A nanobody against a Burkholderiaceae thioesterase domain-containing protein

The surface that the nanobody covered on this thioesterase domain-containing protein was made largely of β-strands, with adjoining loops and a short stretch of helix. It presented both acidic and basic side chains. All structures and binding effects described here were inferred by computation, and none was observed experimentally.

The target sequence was: MSEFIEFPVRSPFIDALGMRLVRAEDGVSEVVLTLEPQHLNAWGVAHGGLTMSMLDVALSMAARSAANQSGVVTVEMNTSFMQPGRGELRAHARVMHQSSTMAFCEGEIRDASGAFVAKAIGTFKHVRKLAVGRAIVEQQEQ

The starting nanobody sequence was: DVQLQASGGGSVQAGGSLRLSCVASQNMSLDASVGWYRQVPGSQRERVALIIGGKIKYAGSVEGRFTISRDNAKNSIYLQMNNLKPEDSAVYYCRALDYDSYWGQGTQVTVSS

Backbone model:
Amino acid sequence: MSEFIEFPVRSPFIDALGMRLVRAEDGVSEVVLTLEPQHLNAWGVAHGGLTMSMLDVALSMAARSAANQSGVVTVEMNTSFMQPGRGELRAHARVMHQSSTMAFCEGEIRDASGAFVAKAIGTFKHVRKLAVGRAIVEQQEQ
Amino acid sequence: DVQLQASGGGSVQAGGSLRLSCVASQNMSLDASVGWYRQVPGSQRERVALIIGGKIKYAGSVEGRFTISRDNAKNSIYLQMNNLKPEDSAVYYCRALDYDSYWGQGTQVTVSS
Repeated sequence: MSEFIEFPVRSPFIDALGMRLVRAEDGVSEVVLTLEPQHLNAWGVAHGGLTMSMLDVALSMAARSAANQSGVVTVEMNTSFMQPGRGELRAHARVMHQSSTMAFCEGEIRDASGAFVAKAIGTFKHVRKLAVGRAIVEQQEQ
Repeated sequence: DVQLQASGGGSVQAGGSLRLSCVASQNMSLDASVGWYRQVPGSQRERVALIIGGKIKYAGSVEGRFTISRDNAKNSIYLQMNNLKPEDSAVYYCRALDYDSYWGQGTQVTVSS
């Protein structure tokens, strides 16, 4: 798997879902996931939450890559689901616009046949540290 | 298919100027991350000037001397290089990066002292 690279931050959620990072550079990203039984909905295809999670990760990685890997949090994301997800899914994302603190991104998921599975737009805020209650925490980088 | 054509390289003396041009096919996305990279033989390509999401970023070594611009009507990006130094000598490549990566063929810039 020489084409996969390490995610820049550790996320137990990403690890649990089995997402792999192909690229995150200069405002673009590519994430791959091969569907397993735990990813499926009652119809036997990718759960909508799974596809939204892939898009959130891909858009976030694109946003980070446009700002020297500065951490991000999701402000909002809109997702359209077009076709059922099966097999190997590939998410591509890019930064459409950014300010000093915000990144506006879009991305899509296609399956191995090129079928258009889902599309999202999202807004992300760059943060170095996040307040959690009275504590301030940093991302777990790797 | 989609191709990037870089031009405008050449030889100049230190302190001189050059303007590089890169023309893309009409199907290139206007929202793509675009920019200029350069490579000296034996080294990796380095970022020179990028436009990412409307924000311009320069390598520190060229900031203040180089200016990137984009002309959407001509589907082109430019690099104005002023006050050139011998260390700016390299092959300059334009790149368009959306979901796929596209590279121009490169144009040589040679700055003599």

Residues were numbered sequentially along each chain, without an antibody numbering scheme. In the starting model, the binder's framework residues Tyr37 and Arg47 joined side chains from its three complementarity-determining regions (CDRs) around target Asp26. CDR2 reached target Gln98, and CDR3 lay across the target strand bearing His92 to Arg94. Each mutant was made from the best design so far, called the baseline, and compared with it.

Ala32Tyr + Ser33Lys + Lys55Ser, in CDR1 and CDR2, was predicted to disfavor binding strongly. In the baseline, binder Ala32 grazed target Arg94, Ser33 hydrogen-bonded to the backbone of target Asp26, and Lys55 rested on target Gln98. The mutant had no reliable modelled pose. Two much larger CDR1 side chains may have crowded the interface.

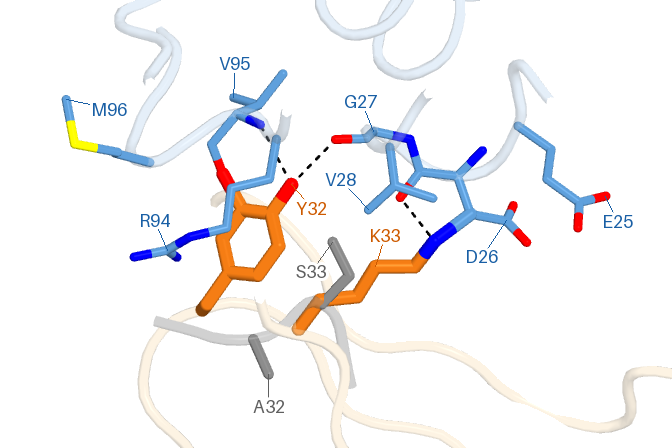
Binder changes Ala32Tyr and Ser33Lys near target Asp26 and Arg94, with old side chains gray, new ones orange and target residues blue. These views use one predicted model apiece and draw its polar contacts as dashes; some don't hold up in repeat predictions, and the text doesn't count them.

Ile52Thr + Lys55Tyr counted as a large loss for predicted binding. Binder Ile52 had lain against target Asp26 and Ala66, with its backbone bonded to target Gln98, which Lys55 also touched. Threonine offered less nonpolar surface and tyrosine replaced a flexible chain with a ring, but this mutant could not be placed with confidence either.

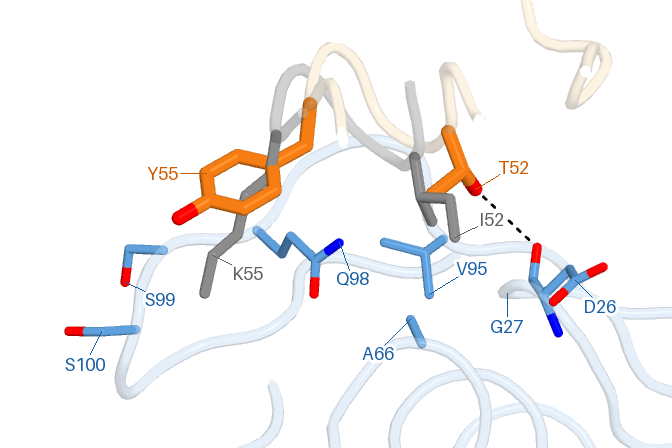
Binder changes Ile52Thr and Lys55Tyr near target Asp26, Ala66 and Gln98.

The mutant Ser33Leu + Leu50Ile was classed as strongly affinity-reducing by computation. Both binder positions had contacted target Asp26, and no dependable pose remained. Leucine could not supply the serine's hydroxyl, while isoleucine branched closer to the backbone than the leucine it replaced. Either might have spoiled a close fit.

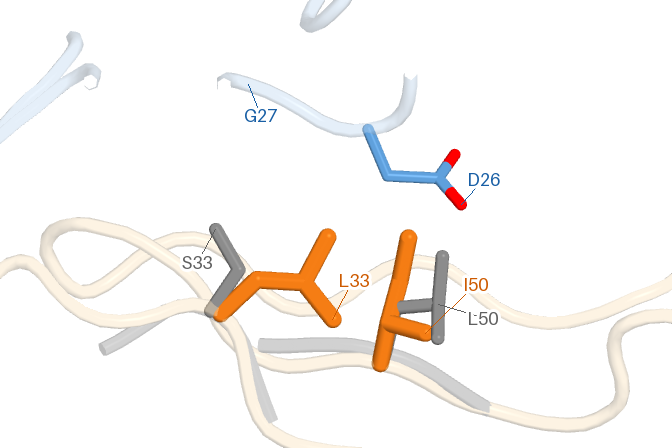
Binder changes Ser33Leu and Leu50Ile, laid onto the baseline pose beside target Asp26 and Gly27.

After Leu50Ala + Ile52Val + Tyr99Val, predicted binding deteriorated sharply. All three side chains shrank: two that had flanked target Asp26, and the CDR3 ring that had covered target His92, Ala93, Arg94 and Glu108. The pose became uncertain, plausibly because packing was stripped from two patches at once.

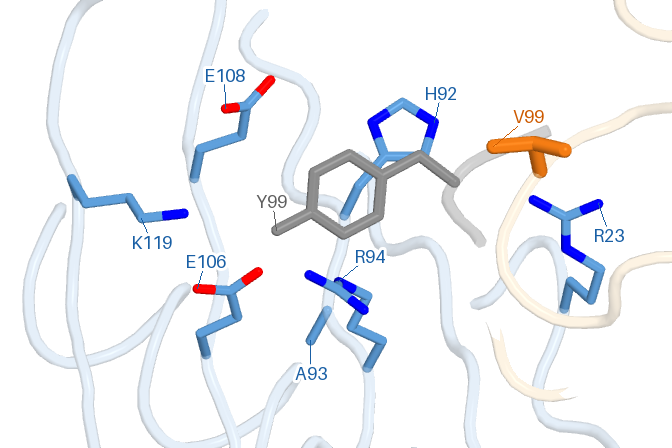
Binder change Tyr99Val, laid onto the baseline pose near target His92, Arg94 and Glu108.

Lys57Tyr + Leu97Glu + Tyr99Gln made modelled binding much weaker. Binder Lys57 had only brushed target Ala66 and Asn68, whereas Leu97 sat on target Val28. No trustworthy pose emerged. Possible causes included the missing ring at binder position 99 and a new negative charge near target Glu25 and Asp26.

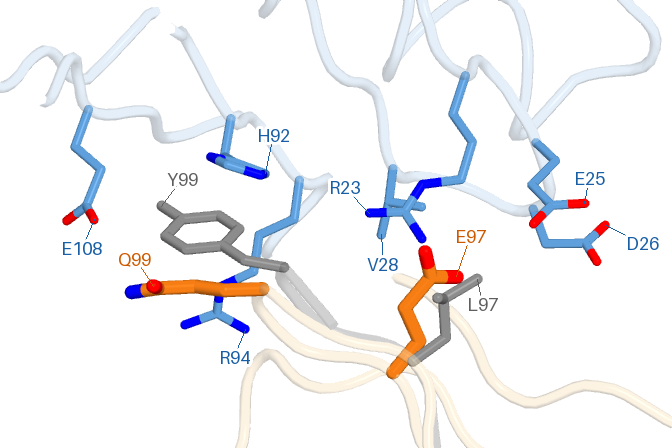
Binder changes Tyr99Gln and Leu97Glu, laid onto the baseline pose near target Glu25, Val28 and His92.

The effect of Ser29Asn + Asp31Tyr, both in CDR1, was to strengthen the predicted interaction. Binder Asp31 gave up a salt bridge and a backbone hydrogen bond to target Arg94, which Tyr31 only skimmed, and Asn29 had no lasting contact. The backbone of binder Leu30 now bonded to that arginine instead. The loop may have settled more comfortably, though the contacts hardly explained the gain. This mutant became the baseline.

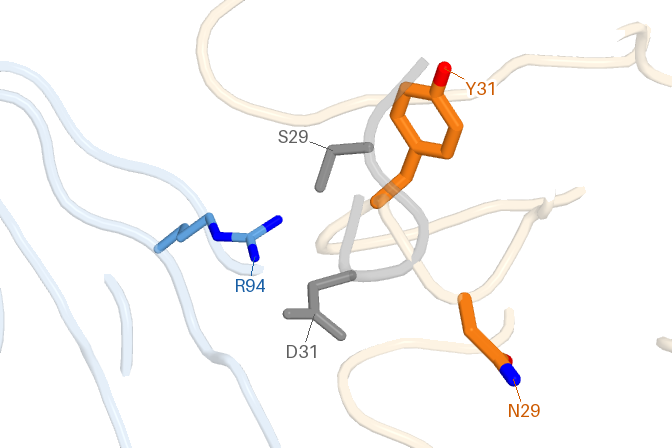
Binder changes Asp31Tyr and Ser29Asn beside target Arg94.

Leu97Asn + Tyr99Trp, within CDR3, was computed to disfavor binding. Binder Asn97 kept the contact with target Val28 and added a hydrogen bond to target Arg23, while Trp99 covered the same residues as the tyrosine. Binder Asp98 gained bonds to target Arg23 and Arg94. These apparently useful contacts left the decline unexplained.

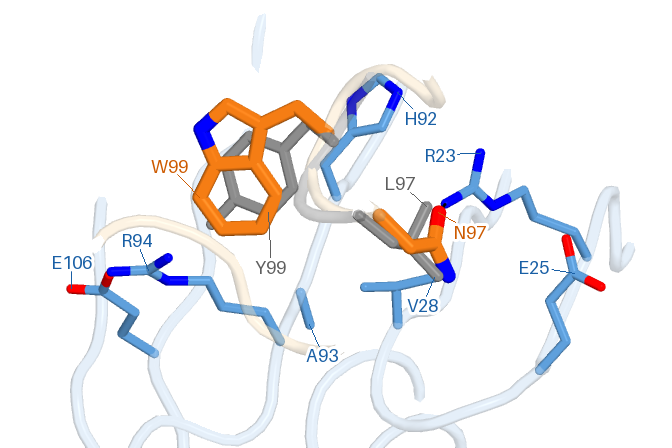
Binder changes Tyr99Trp and Leu97Asn near target Arg23, Val28, His92 and Arg94.

Gly54Asn + Leu97Asn amounted to a loss in predicted binding. Where glycine had made no steady contact, binder Asn54 met target His97 and Gln98 and bonded to the latter's backbone. Binder Lys55 gained a bond to the backbone of target Ser99, but Gly53 lost its backbone pairing with target Gln98. Binder Asn97 traded packing on target Val28 for a bond to target Arg23, an exchange that may have been costly here.

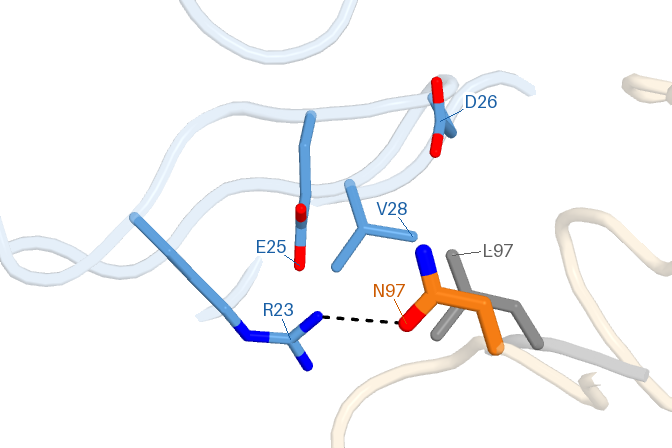
Binder change Leu97Asn near target Arg23, Glu25 and Val28.

Computation placed Leu30Trp + Arg95Tyr among the strongly affinity-reducing mutants. Binder Trp30 preserved the backbone bond to target Arg94. In CDR3, however, Arg95 had formed salt bridges with target Glu25 and Asp26, and tyrosine made only glancing contact with the aspartate. Binder Tyr99 also slipped off target Glu108. Removing a positive charge from the acidic pair was the likeliest cause.

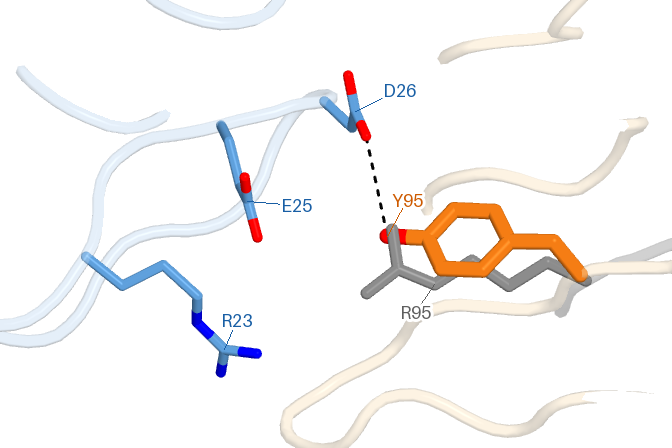
Binder change Arg95Tyr near target Arg23, Glu25 and Asp26.

With Gly53Ala + Gly54Asn + Tyr99Trp, modelled binding improved. Binder Ala53 packed against target Val95 in place of the glycine's backbone bonds to target His97 and Gln98. Binder Asn54 again engaged those two residues, and Lys55 bonded to the backbone of target Ser99. Binder Trp99 kept the tyrosine's footprint and hydrogen-bonded to target Glu108 and, through its backbone, Arg23. Replacing two glycines may have steadied CDR2, but Asn54 and Trp99 had each appeared in a poorer mutant, so the credit belonged to the combination. It became the baseline.

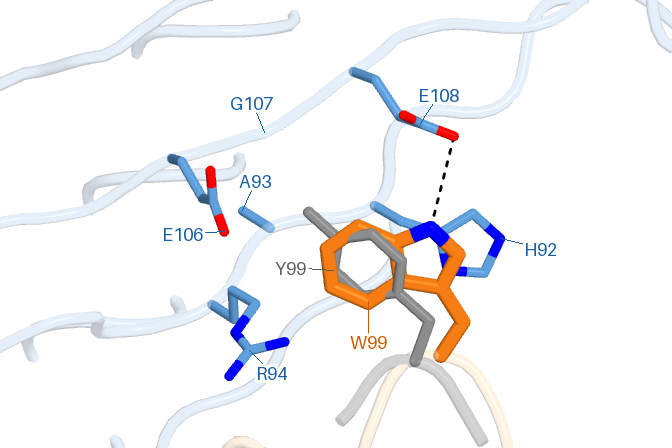
Binder change Tyr99Trp near target His92, Arg94 and Glu108.

Leu50Asn + Asn54Gln + Arg95Glu made predicted binding far weaker, and left no credible pose. Binder Leu50 had packed on target Asp26, and Asn54 on target His97 and Gln98. The most suspect change was the charge reversal at binder position 95, which would have set a carboxylate against target Glu25 and Asp26.

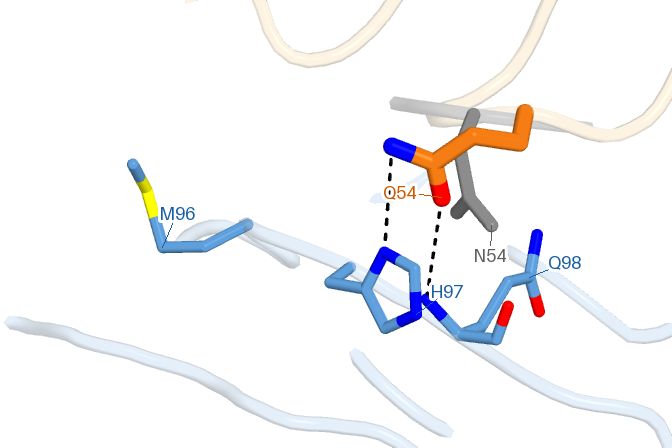
Binder change Asn54Gln near target Met96, His97 and Gln98.

Ile52Val + Lys55Arg + Trp99Ile greatly weakened the computed interaction. Binder Val52 retained the isoleucine's contacts, and Arg55 stayed on target Gln98 but lost the bond to the backbone of target Ser99. Binder Lys57 switched from target Asn68 to Asp26. Of the four target residues that the tryptophan had covered, Ile99 packed only on His92, suggesting that this patch needed a broad ring.

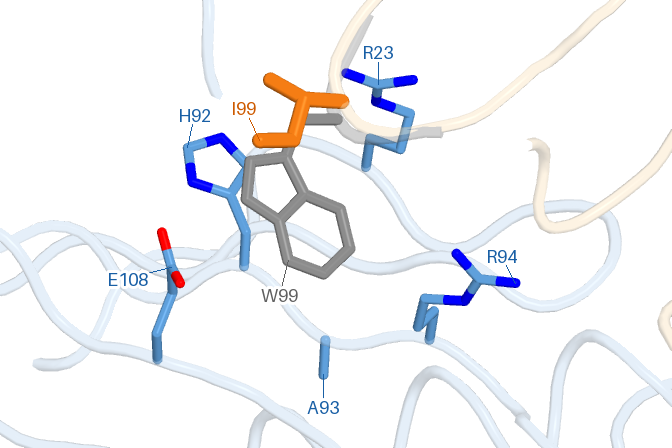
Binder change Trp99Ile near target His92, Ala93, Arg94 and Glu108.

Tyr31Phe + Asn54Arg was expected to disfavor binding heavily. Binder Phe31 was as marginal on target Arg94 as the tyrosine had been. Binder Arg54 merely grazed target His97 and lost the asparagine's hold on target Gln98, while binder contacts from Ala32, Lys55 and Trp99 also lapsed. The long side chain seemed ill suited to a backbone partner so close by.

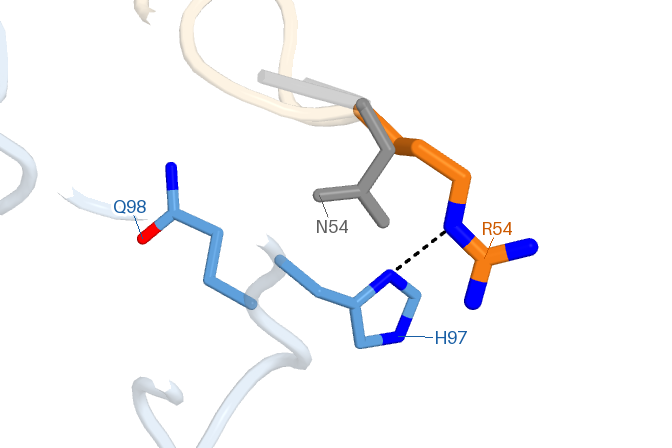
Binder change Asn54Arg beside target His97 and Gln98.

Ile52Leu + Arg95Tyr represented a severe loss for modelled binding. Binder Leu52 still packed on target Asp26 and Ala66 and also reached Gly27, but its backbone no longer bonded to target Gln98. Binder Tyr95 managed a hydrogen bond to target Asp26 in place of the salt bridges. As with the earlier tyrosine here, a neutral ring appeared to be a poor substitute for arginine.

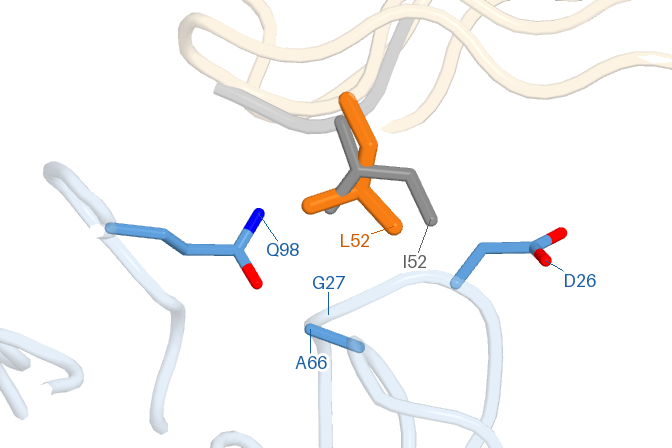
Binder change Ile52Leu near target Asp26, Gly27, Ala66 and Gln98.

The CDR1 mutant Tyr31Phe + Ala32Ser fell in the affinity-reducing class by prediction. Binder Phe31 again only brushed target Arg94, while Ser32 kept the alanine's packing on that residue and added a hydrogen bond to the backbone of target Val95. The contacts did not account for the result, although a new hydrogen bond need not repay the cost of taking a hydroxyl out of water.

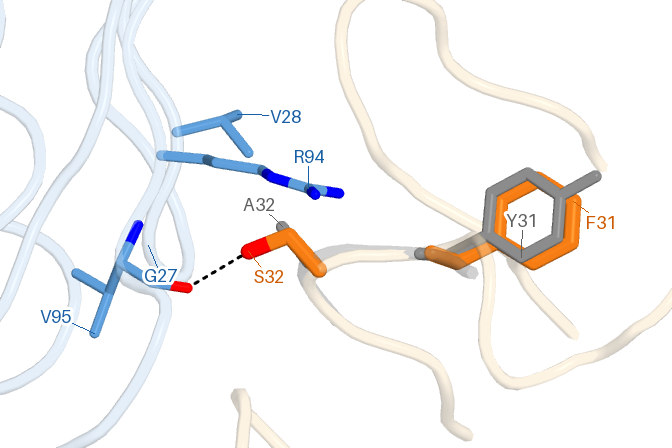
Binder changes Ala32Ser and Tyr31Phe near target Arg94 and Val95.

Following Tyr31Gln + Asn54Ser, predicted binding deteriorated markedly. Binder Gln31 packed on target Arg94 and Met96, more than the tyrosine had done, but Leu30 and Ala32 lost their contacts with that arginine. Binder Ser54 had no persistent partner, and Lys55 lost its bond to target Ser99. Serine was perhaps too short to do the asparagine's work.

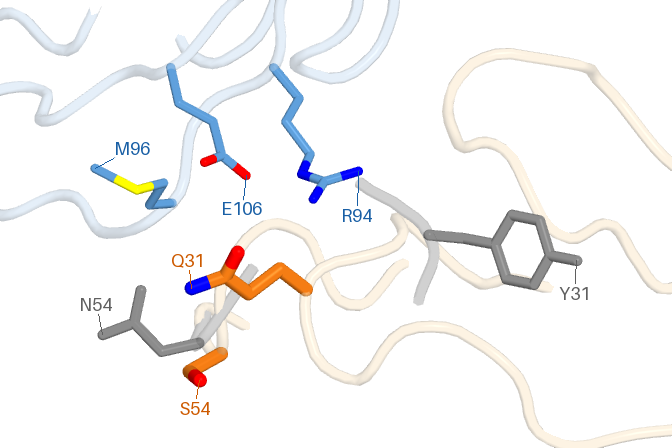
Binder changes Tyr31Gln and Asn54Ser, with the baseline binder laid onto the new pose and target Arg94, Met96 and Glu106 drawn.

Leu97Asn + Asp100Pro, both in CDR3, made computed binding stronger. Binder Leu97 had packed on target Glu25 and Val28; Asn97 kept the valine contact and bonded to target Arg23 and the backbone of Glu25. Binder Pro100 made no steady contact where aspartate had skimmed target Arg23. Binder Trp99 lost its backbone bond to that arginine, and binder Arg95 came close to its like charge. Since Asn97 had featured in two poorer mutants, its value seemed to depend on context, perhaps a loop stiffened by proline. The pair was carried into the baseline.

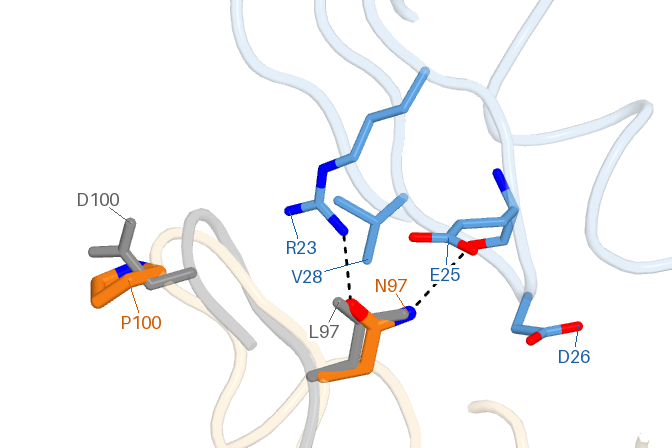
Binder changes Leu97Asn and Asp100Pro near target Arg23, Glu25 and Val28.

Asn54Gln + Asp98Trp weakened the predicted interaction. Binder Gln54 kept the bond to the backbone of target Gln98 but packed only on target His97. Binder Trp98 spread over target Val28, His92, Ala93 and Arg94, at the price of the aspartate's salt bridge to Arg94. Binder Leu30, Ser33 and Lys55 also lost contacts, suggesting that the added bulk or length disturbed the wider fit.

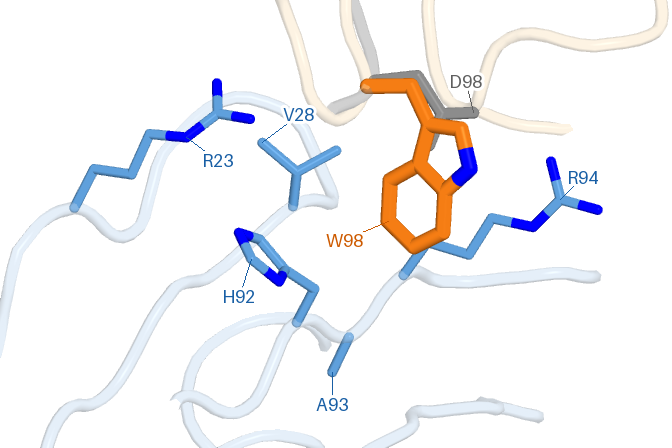
Binder change Asp98Trp near target Arg23, Val28, His92 and Arg94.

The best design overall carried Ser29Asn + Asp31Tyr + Gly53Ala + Gly54Asn + Leu97Asn + Tyr99Trp + Asp100Pro. It was predicted to bind far better than the starting nanobody, and its interface was modelled with confidence.

Its sequence was: DVQLQASGGGSVQAGGSLRLSCVASQNMNLYASVGWYRQVPGSQRERVALIIANKIKYAGSVEGRFTISRDNAKNSIYLQMNNLKPEDSAVYYCRANDWPSYWGQGTQVTVSS

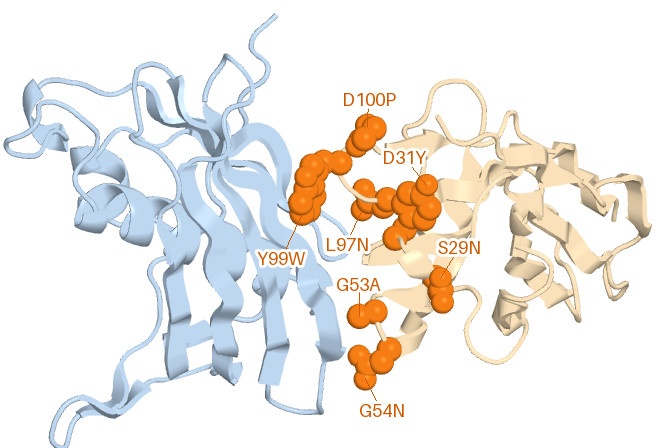
The final complex, with the target pale blue, the binder pale orange and the side chains that differ from the start as orange spheres.

Taken together, the predictions favored a close-fitting collar around target Asp26, formed by binder Ser33, Tyr37, Arg47, Leu50 and Ile52, with a positive Arg95 facing target Glu25. They favored a broad aromatic ring at binder position 99 over target His92, Ala93, Arg94 and Glu108, and Asp98 paired with target Arg94. In CDR2, the preferred arrangement set a small Ala53 on target Val95 and Met96, with Asn54 and Lys55 bonding to the backbone of target Gln98 and Ser99. Binder Asn97 suited target Arg23 and Glu25 when accompanied by Pro100 and the remodelled CDR2, and Tyr31 was retained despite little direct contact.

The predictions disfavored mutants that removed the charge at binder position 95, shrank the ring at 99, enlarged Ser33, altered Leu50 or Ile52, or replaced Asn54 once it was established. Because changes always came in groups, these preferences remained inferences about single positions. Extra contacts alone were an unreliable guide, and the favored designs added them while preserving the fit at both the acidic patch and the neighboring strand.